Interviewer: The target is a TlpA disulfide reductase family protein from Paenibacillus: MQEGDKQYGVDGAREKPVILNFWASWCDPCQQEAPELNKLAMKYSKVLDVYGINVTSQDYKPNAERFVKKYMLTFPVLYDLKGQIFDKYNGAVFPTNVLIDKNGIISEIILGVLSAEELEKKIIALTGS

The starting antibody Fv is: VH: EVQLVESGGGLVKPGGSLKLSCAASGFTFSNLHMSWVRQSPEKRLEWVAEVEPIFGVSYYPDTLTGRFTISRDNAKNTLYLEMTSLRSEDTAMYYCASLTSSSSYWGQGTLVTVSA VL: DIVMTQSPSSLAVSVGEKVTMSCRSSQSLLYDDDEYGSPAWFQQKPGQSPKMLIYWASTRYSGVPDRFTGSGSGTDFTLTISSVQAEDLAVYYCKQSYNLYTFGGGTKLEIK

The two are predicted to dock like this:
């Protein structure tokens, strides 16, 4: 996003809401979250897009690739080599989940891991399921 | 079966332009970083561009910044490389690829020849 | 950029002989003792695209025969073919994955 105080999100209106999941391979809560987020991403795939954003500037890309392979992640993963995307979301902790509605507007920023039950409640509210 | 099929190569004069395409099948294209790697007549391999699957952000080596543009169309499972201001040293086989530290997928390549 | 230097540039051997080729990086590819940025080795047969043989310096890719062995750590890496076969005629490349991608210049293996 290049415009003033506008909240950074995806490019405007979309067919589905989006979760951006910021993670690092060395982060123990990220490792705990990964299997549950993967299950939920599959369960809600018709109504939700989940994107994994490895903050590679604070990680080591081969370890992050191993993480993706180990947990058999089914959603797209971006390796943010310079940390530019994480910085745009004012990122400070891992994991961070940014929930973005159909209009490209951030509805919530979740710092740290939630239980699978709590994360699912957030997904239901975000998608109207 | 993974398949990457490049097209769009050919003979071009210095200063000219070409746009390469790569049709992908047999895997979830929208999940993967995609790259172009070229191989010179001297058989040297050089990574020339990569595009991430989510926002379409592109990455280039410093030596090629400004002349090459990588892009992708996830709906069509297609990768592109637009090349401008071509020079004789750009003569190479151009491979569509997806590379990680532990895996690789490669196409068969498309030949670009830059000659007067 | 991380420079990968391969040697020799070419060699010729007879079937059944042992071949060793080297790959040296301009900086260590270890990160906190993790070797996952260490090189992959590729085989490119005439008229074909490269195929991965070894990754993370020493892990053999699926389907690759036991005669191919990768070794080394840090800056110095070796690919060994314990008993060369006729079908091993190829150019062999190393690639670092520590930061982006760079390839070595290749080692051409010819069969006498």
């Amino acid at each position: 996003m290049q415009e003033g105080d506008k909240q950074y999100g995806v490019d405007g209106a979309r067919e589905k809401p989006v979760i951006l999941n910021f993670w690092a391979s060395w982060c123990d809560p990220c490792q705990q979250e990964a299997p549950e987020l993967n299950k939920l991403a599959m369960k809600y795939s018709k109504v939700l897009d989940v994107y994994g954003i490895n903050v590679t500037s604070q990680d080591y890309k081969p370890n992050a690739e191993r993480f993706v392979k180990k947990y058999m992640l089914t959603f797209p993963v971006l390796y943010d080599l310079k940390g530019q995307i994480f910085d745009k979301y004012n990122g400070a902790v891992f994991p961070t989940n940014v929930l973005i509605d159909k209009n490209g507007i951030i509805s919530e920023i979740i710092l740290g891991v939630l239980s699978a039950e709590e994360l699912e409640k957030k997904i239901i509210a975000l998608t109207g399921s | 079966e993974v398949q990457l099929v490049e097209s769009g190569g050919g003979l071009v004069k210095p200063g000219g332009s070409l746009k390469l395409s790569c049709a992908a099948s047999g895997f979830t294209f929208s999940n993967l970083h995609m790259s172009w790697v070229r191989q010179s007549p001297e058989k040297r391999l050089e990574w020339v561009a990569e595009v991430e699957p989510i926002f379409g952000v592109s990455y280039y080596p410093d030596t090629l910044t400004g002349r090459f543009t990588i892009s992708r169309d996830n709906a069509k499972n297609t990768l592109y490389l637009e090349m401008t201001s071509l020079r004789s040293e750009d003569t190479a086989m151009y491979y569509c690829a997806s590379l990680t530290s532990s895996s690789s997928y490669w196409g068969q390549g498309t030949l670009v020849t830059v000659s007067a | 950029d991380i420079v990968m230097t391969q040697s020799p540039s070419s060699l010729a051997v007879s079937v059944g002989e042992k071949v060793t080729m080297s790959c040296r990086s301009s900086q260590s590819l270890l990160y906190d003792d993790d070797e996952y940025g260490s090189p992959a080795w590729f085989q490119q047969k005439p008229g074909q695209s490269p195929k991965m043989l070894i990754y993370w310096a020493s892990t053999r890719y699926s389907g690759v025969p036991d005669r191919f062995t990768g070794s080394g750590s840090g800056t110095d890496f070796t690919l060994t073919i314990s008993s060369v076969q006729a079908e091993d005629l190829a150019v062999y490349y190393c690639k670092q994955s520590y930061n982006l991608y760079t390839f070595g210049g290749g080692t051409k293996l010819e069969i006498k």

With the heavy chain (HC) and light chain (LC) each numbered sequentially, where does it sit?

Designer: HC loops cover a largely hydrophobic target patch around Leu20, Tyr51, Leu78 and Leu81. The LC mainly meets the target's polar stretch from Tyr60 to Arg66. Plausible as they may seem, all structures and binding effects here are computed, not measured.

Interviewer: LC Tyr98 packs against target Tyr60. Does binding rise after mutating tyrosine 98 to leucine?

Designer: No, predicted binding stays flat. Leucine keeps that contact, so a ring seems unnecessary for it. The starting design stays.

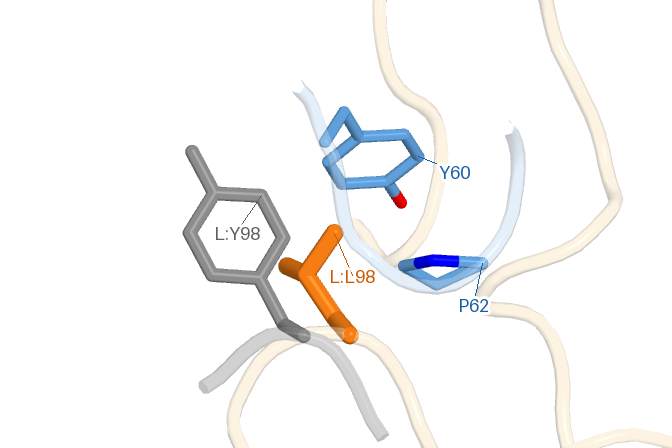
LC tyrosine 98 to leucine near target Tyr60 and Pro62, with the old side chain gray, the new orange and target residues blue. Throughout, dashed lines are the polar contacts of just the one model drawn; the description keeps to bonds found in a majority of the models.

Interviewer: HC Asn31 touches target Thr74 and Pro76, His33 meets Tyr79, and Glu52 lies against Leu78. Would HC asparagine 31 to aspartate, histidine 33 to aspartate and glutamate 52 to tyrosine together hurt?

Designer: Yes, they likely hurt. The mutant has no reliable pose, and no single mutation can be blamed.

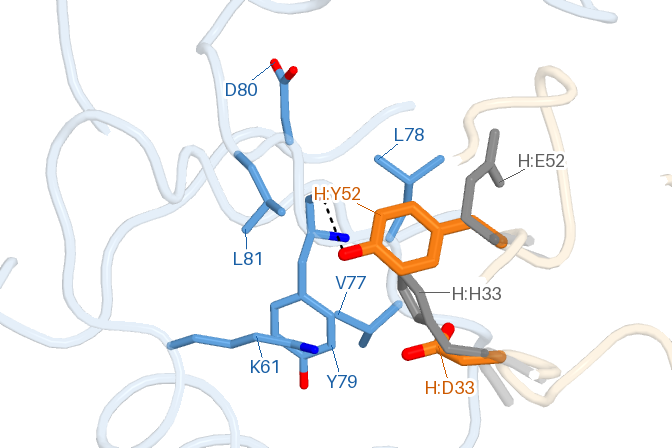
HC glutamate 52 to tyrosine and histidine 33 to aspartate near target Leu78 and Tyr79.

Interviewer: LC Gly37 hydrogen-bonds through its backbone to target Tyr60. How would you classify glycine 37 to arginine?

Designer: Neutral, by prediction. Arginine keeps that bond and adds contacts, including a hydrogen bond to target Asn63. But it approaches the likewise positive Arg66, the pose shifts, and LC Asp34 and Tyr36 lose hydrogen bonds. Gains and losses probably cancel.

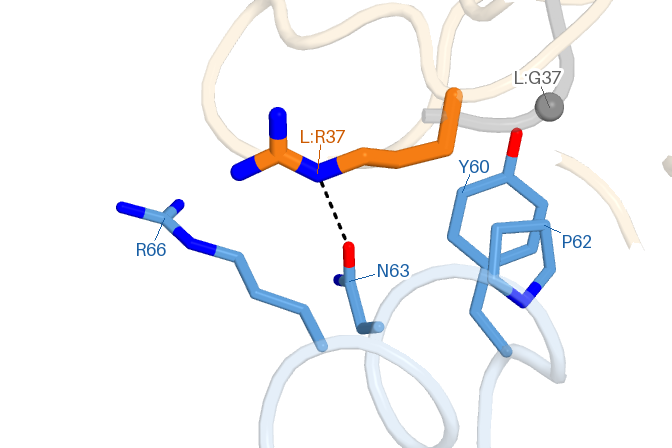
LC glycine 37 to arginine near target Tyr60, Asn63 and Arg66.

Interviewer: HC Ile54 nestles against target Tyr51 and Pro76 through Leu78, and HC Thr100 against Glu65. Do HC isoleucine 54 to methionine and threonine 100 to arginine raise binding?

Designer: No, predicted binding falls, with no dependable pose. Either longer side chain might fit poorly.

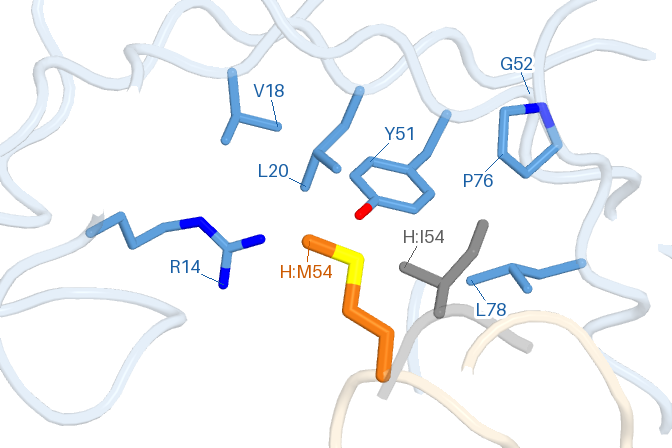
HC isoleucine 54 to methionine near target Tyr51, Pro76 and Leu78.

Interviewer: HC Phe55 contacts target Leu20, Ile53, Leu78 and Ile85. Is phenylalanine 55 to glutamine likely to hurt?

Designer: Yes, it probably does, and no convincing pose emerges. A polar amide presumably cannot replace a large ring among these greasy side chains.

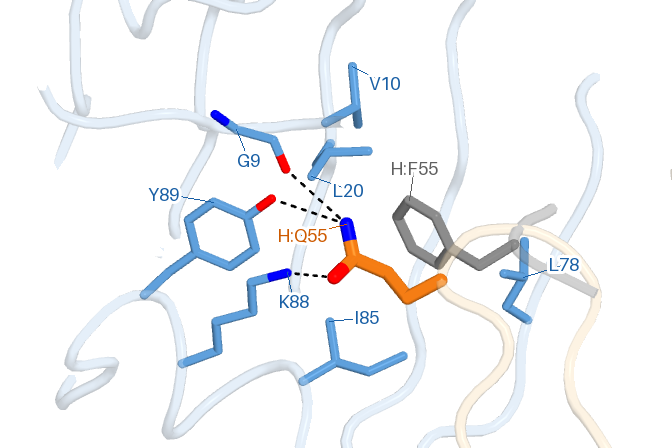
HC phenylalanine 55 to glutamine near target Leu20, Leu78 and Ile85.

Interviewer: LC Leu100 only grazes target Leu81. Where does leucine 100 to threonine fall?

Designer: It is predicted to enhance affinity and becomes the best design so far. The contacts don't explain why: threonine finds no stable partner, and LC Tyr36 lets go of target Pro62 and Arg66.

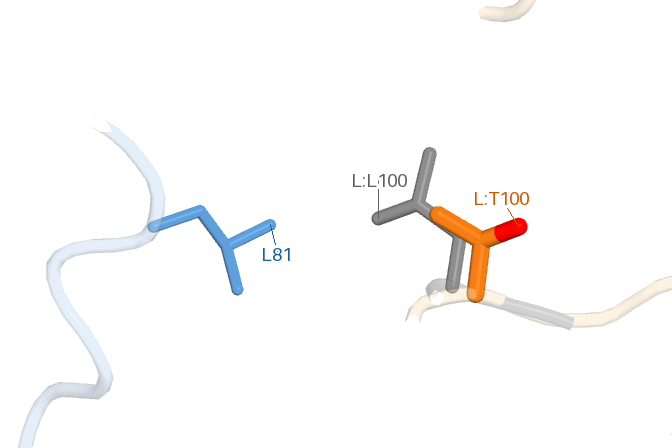
LC leucine 100 to threonine near target Leu81.

Interviewer: LC Asn99 brushes target Lys61 and Leu81. Does asparagine 99 to tyrosine improve on that design?

Designer: No, computed binding is about level. The ring settles against Leu81, apparently to little benefit, so asparagine stays.

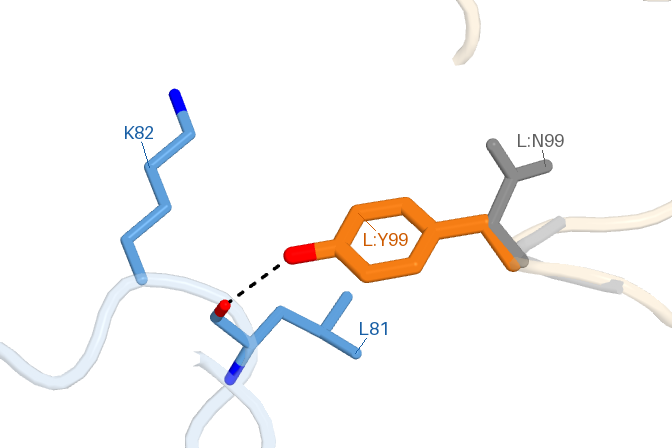
LC asparagine 99 to tyrosine near target Leu81 and Lys82.

Interviewer: HC Glu52 rests on target Leu78, and LC Asn99 still skims Lys61 and Leu81. Would HC glutamate 52 to valine with LC asparagine 99 to isoleucine do harm?

Designer: Yes, that is the prediction, and the pose is uncertain. Both mutants replacing Glu52 fare worse, though neither isolates it.

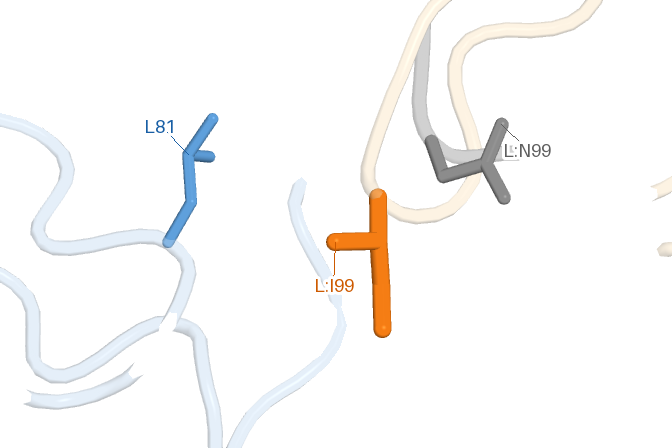
LC asparagine 99 to isoleucine near target Leu81.

Interviewer: HC His33 packs on target Tyr79 and hydrogen-bonds to its backbone. How do you classify histidine 33 to aspartate alone?

Designer: Strongly affinity-enhancing in the model, and we keep it. Aspartate hardly reaches Leu78 and Tyr79, but HC Trp47 and Glu50 now meet target Leu81, and HC Val57 meets Ile85, while HC Asn31 leaves Pro76. The smaller residue may let the HC settle differently. The earlier triple mutant probably suffered from its other mutations or their combination.

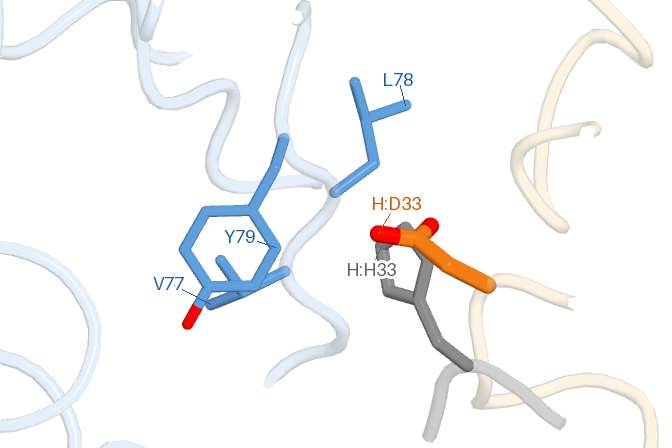
HC histidine 33 to aspartate near target Leu78 and Tyr79.

Interviewer: LC Leu30 has no lasting contact, and LC Ser97 just reaches target Lys61 and Pro62. Does binding rise with LC leucine 30 to threonine and serine 97 to aspartate?

Designer: Yes, predicted binding rises, and both carry forward. Asp97 packs on Pro62, while Thr30 stays uninvolved. LC Tyr31 gains target Asn63 but loses a hydrogen bond to Trp26, and HC Leu99 loses one to Lys61. A negative charge near Lys61 may help, but the credit can't be divided.

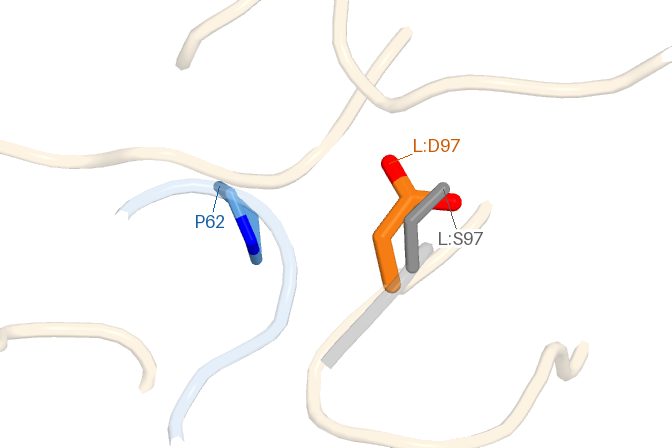
LC serine 97 to aspartate near target Pro62.

Interviewer: HC Phe55 now covers target Leu20, Tyr51 and Leu78. LC Tyr98 packs on Tyr60, and its backbone and LC Tyr101 hydrogen-bond to Lys61. Would HC phenylalanine 55 to valine, LC tyrosine 98 to lysine and LC tyrosine 101 to asparagine hurt?

Designer: Yes, badly, according to the prediction, leaving no trustworthy pose. Removing three rings plausibly weakens both halves of the interface.

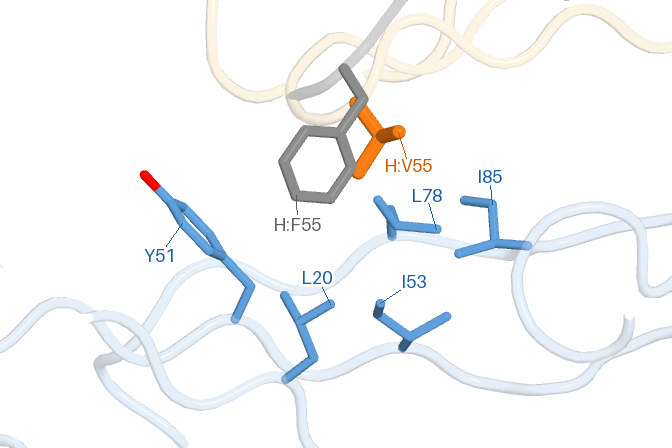
HC phenylalanine 55 to valine, overlaid on the earlier design's pose, near target Leu20, Tyr51 and Leu78.

Interviewer: HC Tyr59 hydrogen-bonds to target Asp80 and lies across it, Leu81, Lys82 and Gln84. LC Trp56 leans on Arg66. What class fits HC tyrosine 59 to valine with LC tryptophan 56 to methionine?

Designer: Sharply affinity-reducing, as modelled. Methionine still meets Arg66, but valine reaches only Leu81 and Lys82. HC Glu50 loses Leu81, though HC Leu99 regains its bond to Lys61. Lost aromatic surface at either position could be responsible.

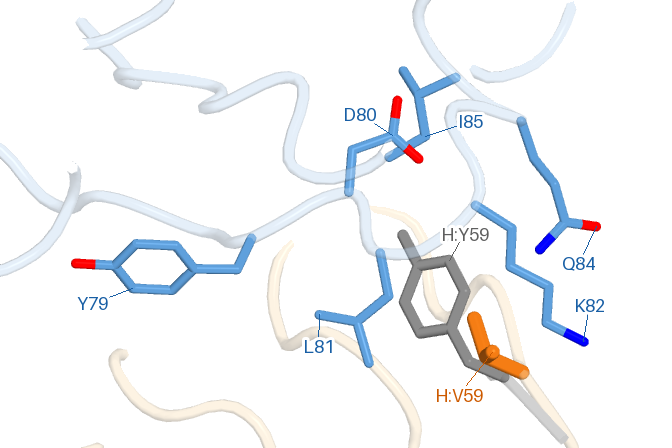
HC tyrosine 59 to valine near target Asp80, Leu81, Lys82 and Gln84.

Interviewer: HC Tyr59 keeps those contacts in the best design so far, HC Asp33 grazes target Tyr79, and LC Tyr31 touches Tyr60 and Asn63. Do HC aspartate 33 to glutamate, HC tyrosine 59 to phenylalanine and LC tyrosine 31 to lysine raise binding?

Designer: Yes, it is expected to rise, and all three stay. The longer Glu33 forms a salt bridge with target Lys61, despite nearby Glu65's like charge. Phe59 keeps the packing without the hydrogen bond, and Lys31 retains Tyr60. The bridge may drive the gain, but it isn't isolated.

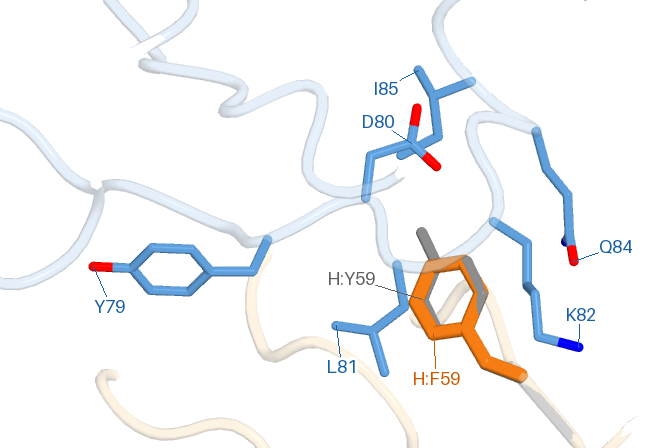
HC tyrosine 59 to phenylalanine near target Asp80, Leu81, Lys82 and Gln84.

Interviewer: HC Phe55 now spans target Tyr8, Val10, Leu20, Tyr51 and Leu78. HC Leu99 brushes Lys61, and LC Asn99 touches Thr56. Would HC phenylalanine 55 to leucine, HC leucine 99 to aspartate and LC asparagine 99 to lysine hurt?

Designer: Yes, a large loss is predicted. Leu55 reaches only target Val10 and Tyr89, and Asp99 scarcely meets Lys61. Lys99 bonds to the backbone of Ser57 and Asp59, and LC Trp56 gains contacts, but LC Tyr98 loses its bond to Lys61. I suspect the underfilled hydrophobic patch, since every Phe55 replacement fares worse.

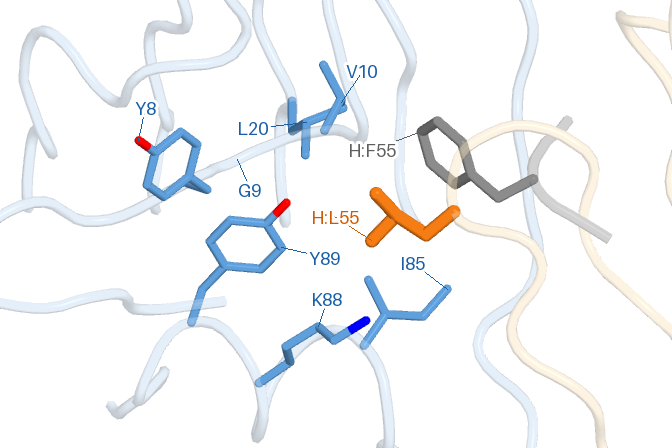
HC phenylalanine 55 to leucine near target Val10, Leu20 and Tyr89.

Interviewer: Which design is best overall?

Designer: The one with HC Glu33 and Phe59 and LC Thr30, Lys31, Asp97 and Thr100, predicted to bind far better than the start: VH: EVQLVESGGGLVKPGGSLKLSCAASGFTFSNLEMSWVRQSPEKRLEWVAEVEPIFGVSFYPDTLTGRFTISRDNAKNTLYLEMTSLRSEDTAMYYCASLTSSSSYWGQGTLVTVSA VL: DIVMTQSPSSLAVSVGEKVTMSCRSSQSLTKDDDEYGSPAWFQQKPGQSPKMLIYWASTRYSGVPDRFTGSGSGTDFTLTISSVQAEDLAVYYCKQDYNTYTFGGGTKLEIK

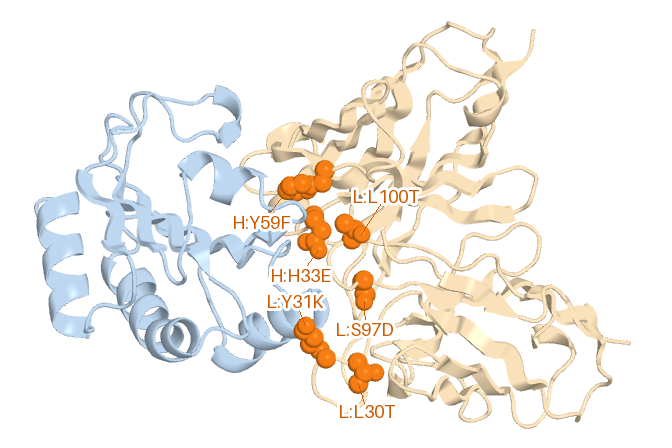
The final complex, target pale blue and binder pale orange, with side chains that differ from the start as orange spheres.

Interviewer: What does this target want?

Designer: The predictions favor phenylalanine at HC 55, beside Ile54, on the target's Leu20, Tyr51 and Leu78 patch, and a ring at HC 59 across Asp80 to Gln84, with no need for a hydroxyl. They favor an acid at HC 33, with glutamate reaching target Lys61, and threonine over leucine at LC 100. LC Tyr98, Tyr101 and Trp56 hold target Tyr60, Lys61 and Arg66, though leucine can serve at 98 in the starting design.

They discourage smaller or polar residues at HC 55, removing several rings together and, more tentatively, replacing HC Glu52. Extra contacts from bulkier residues at LC 37 or 99 bring no predicted gain.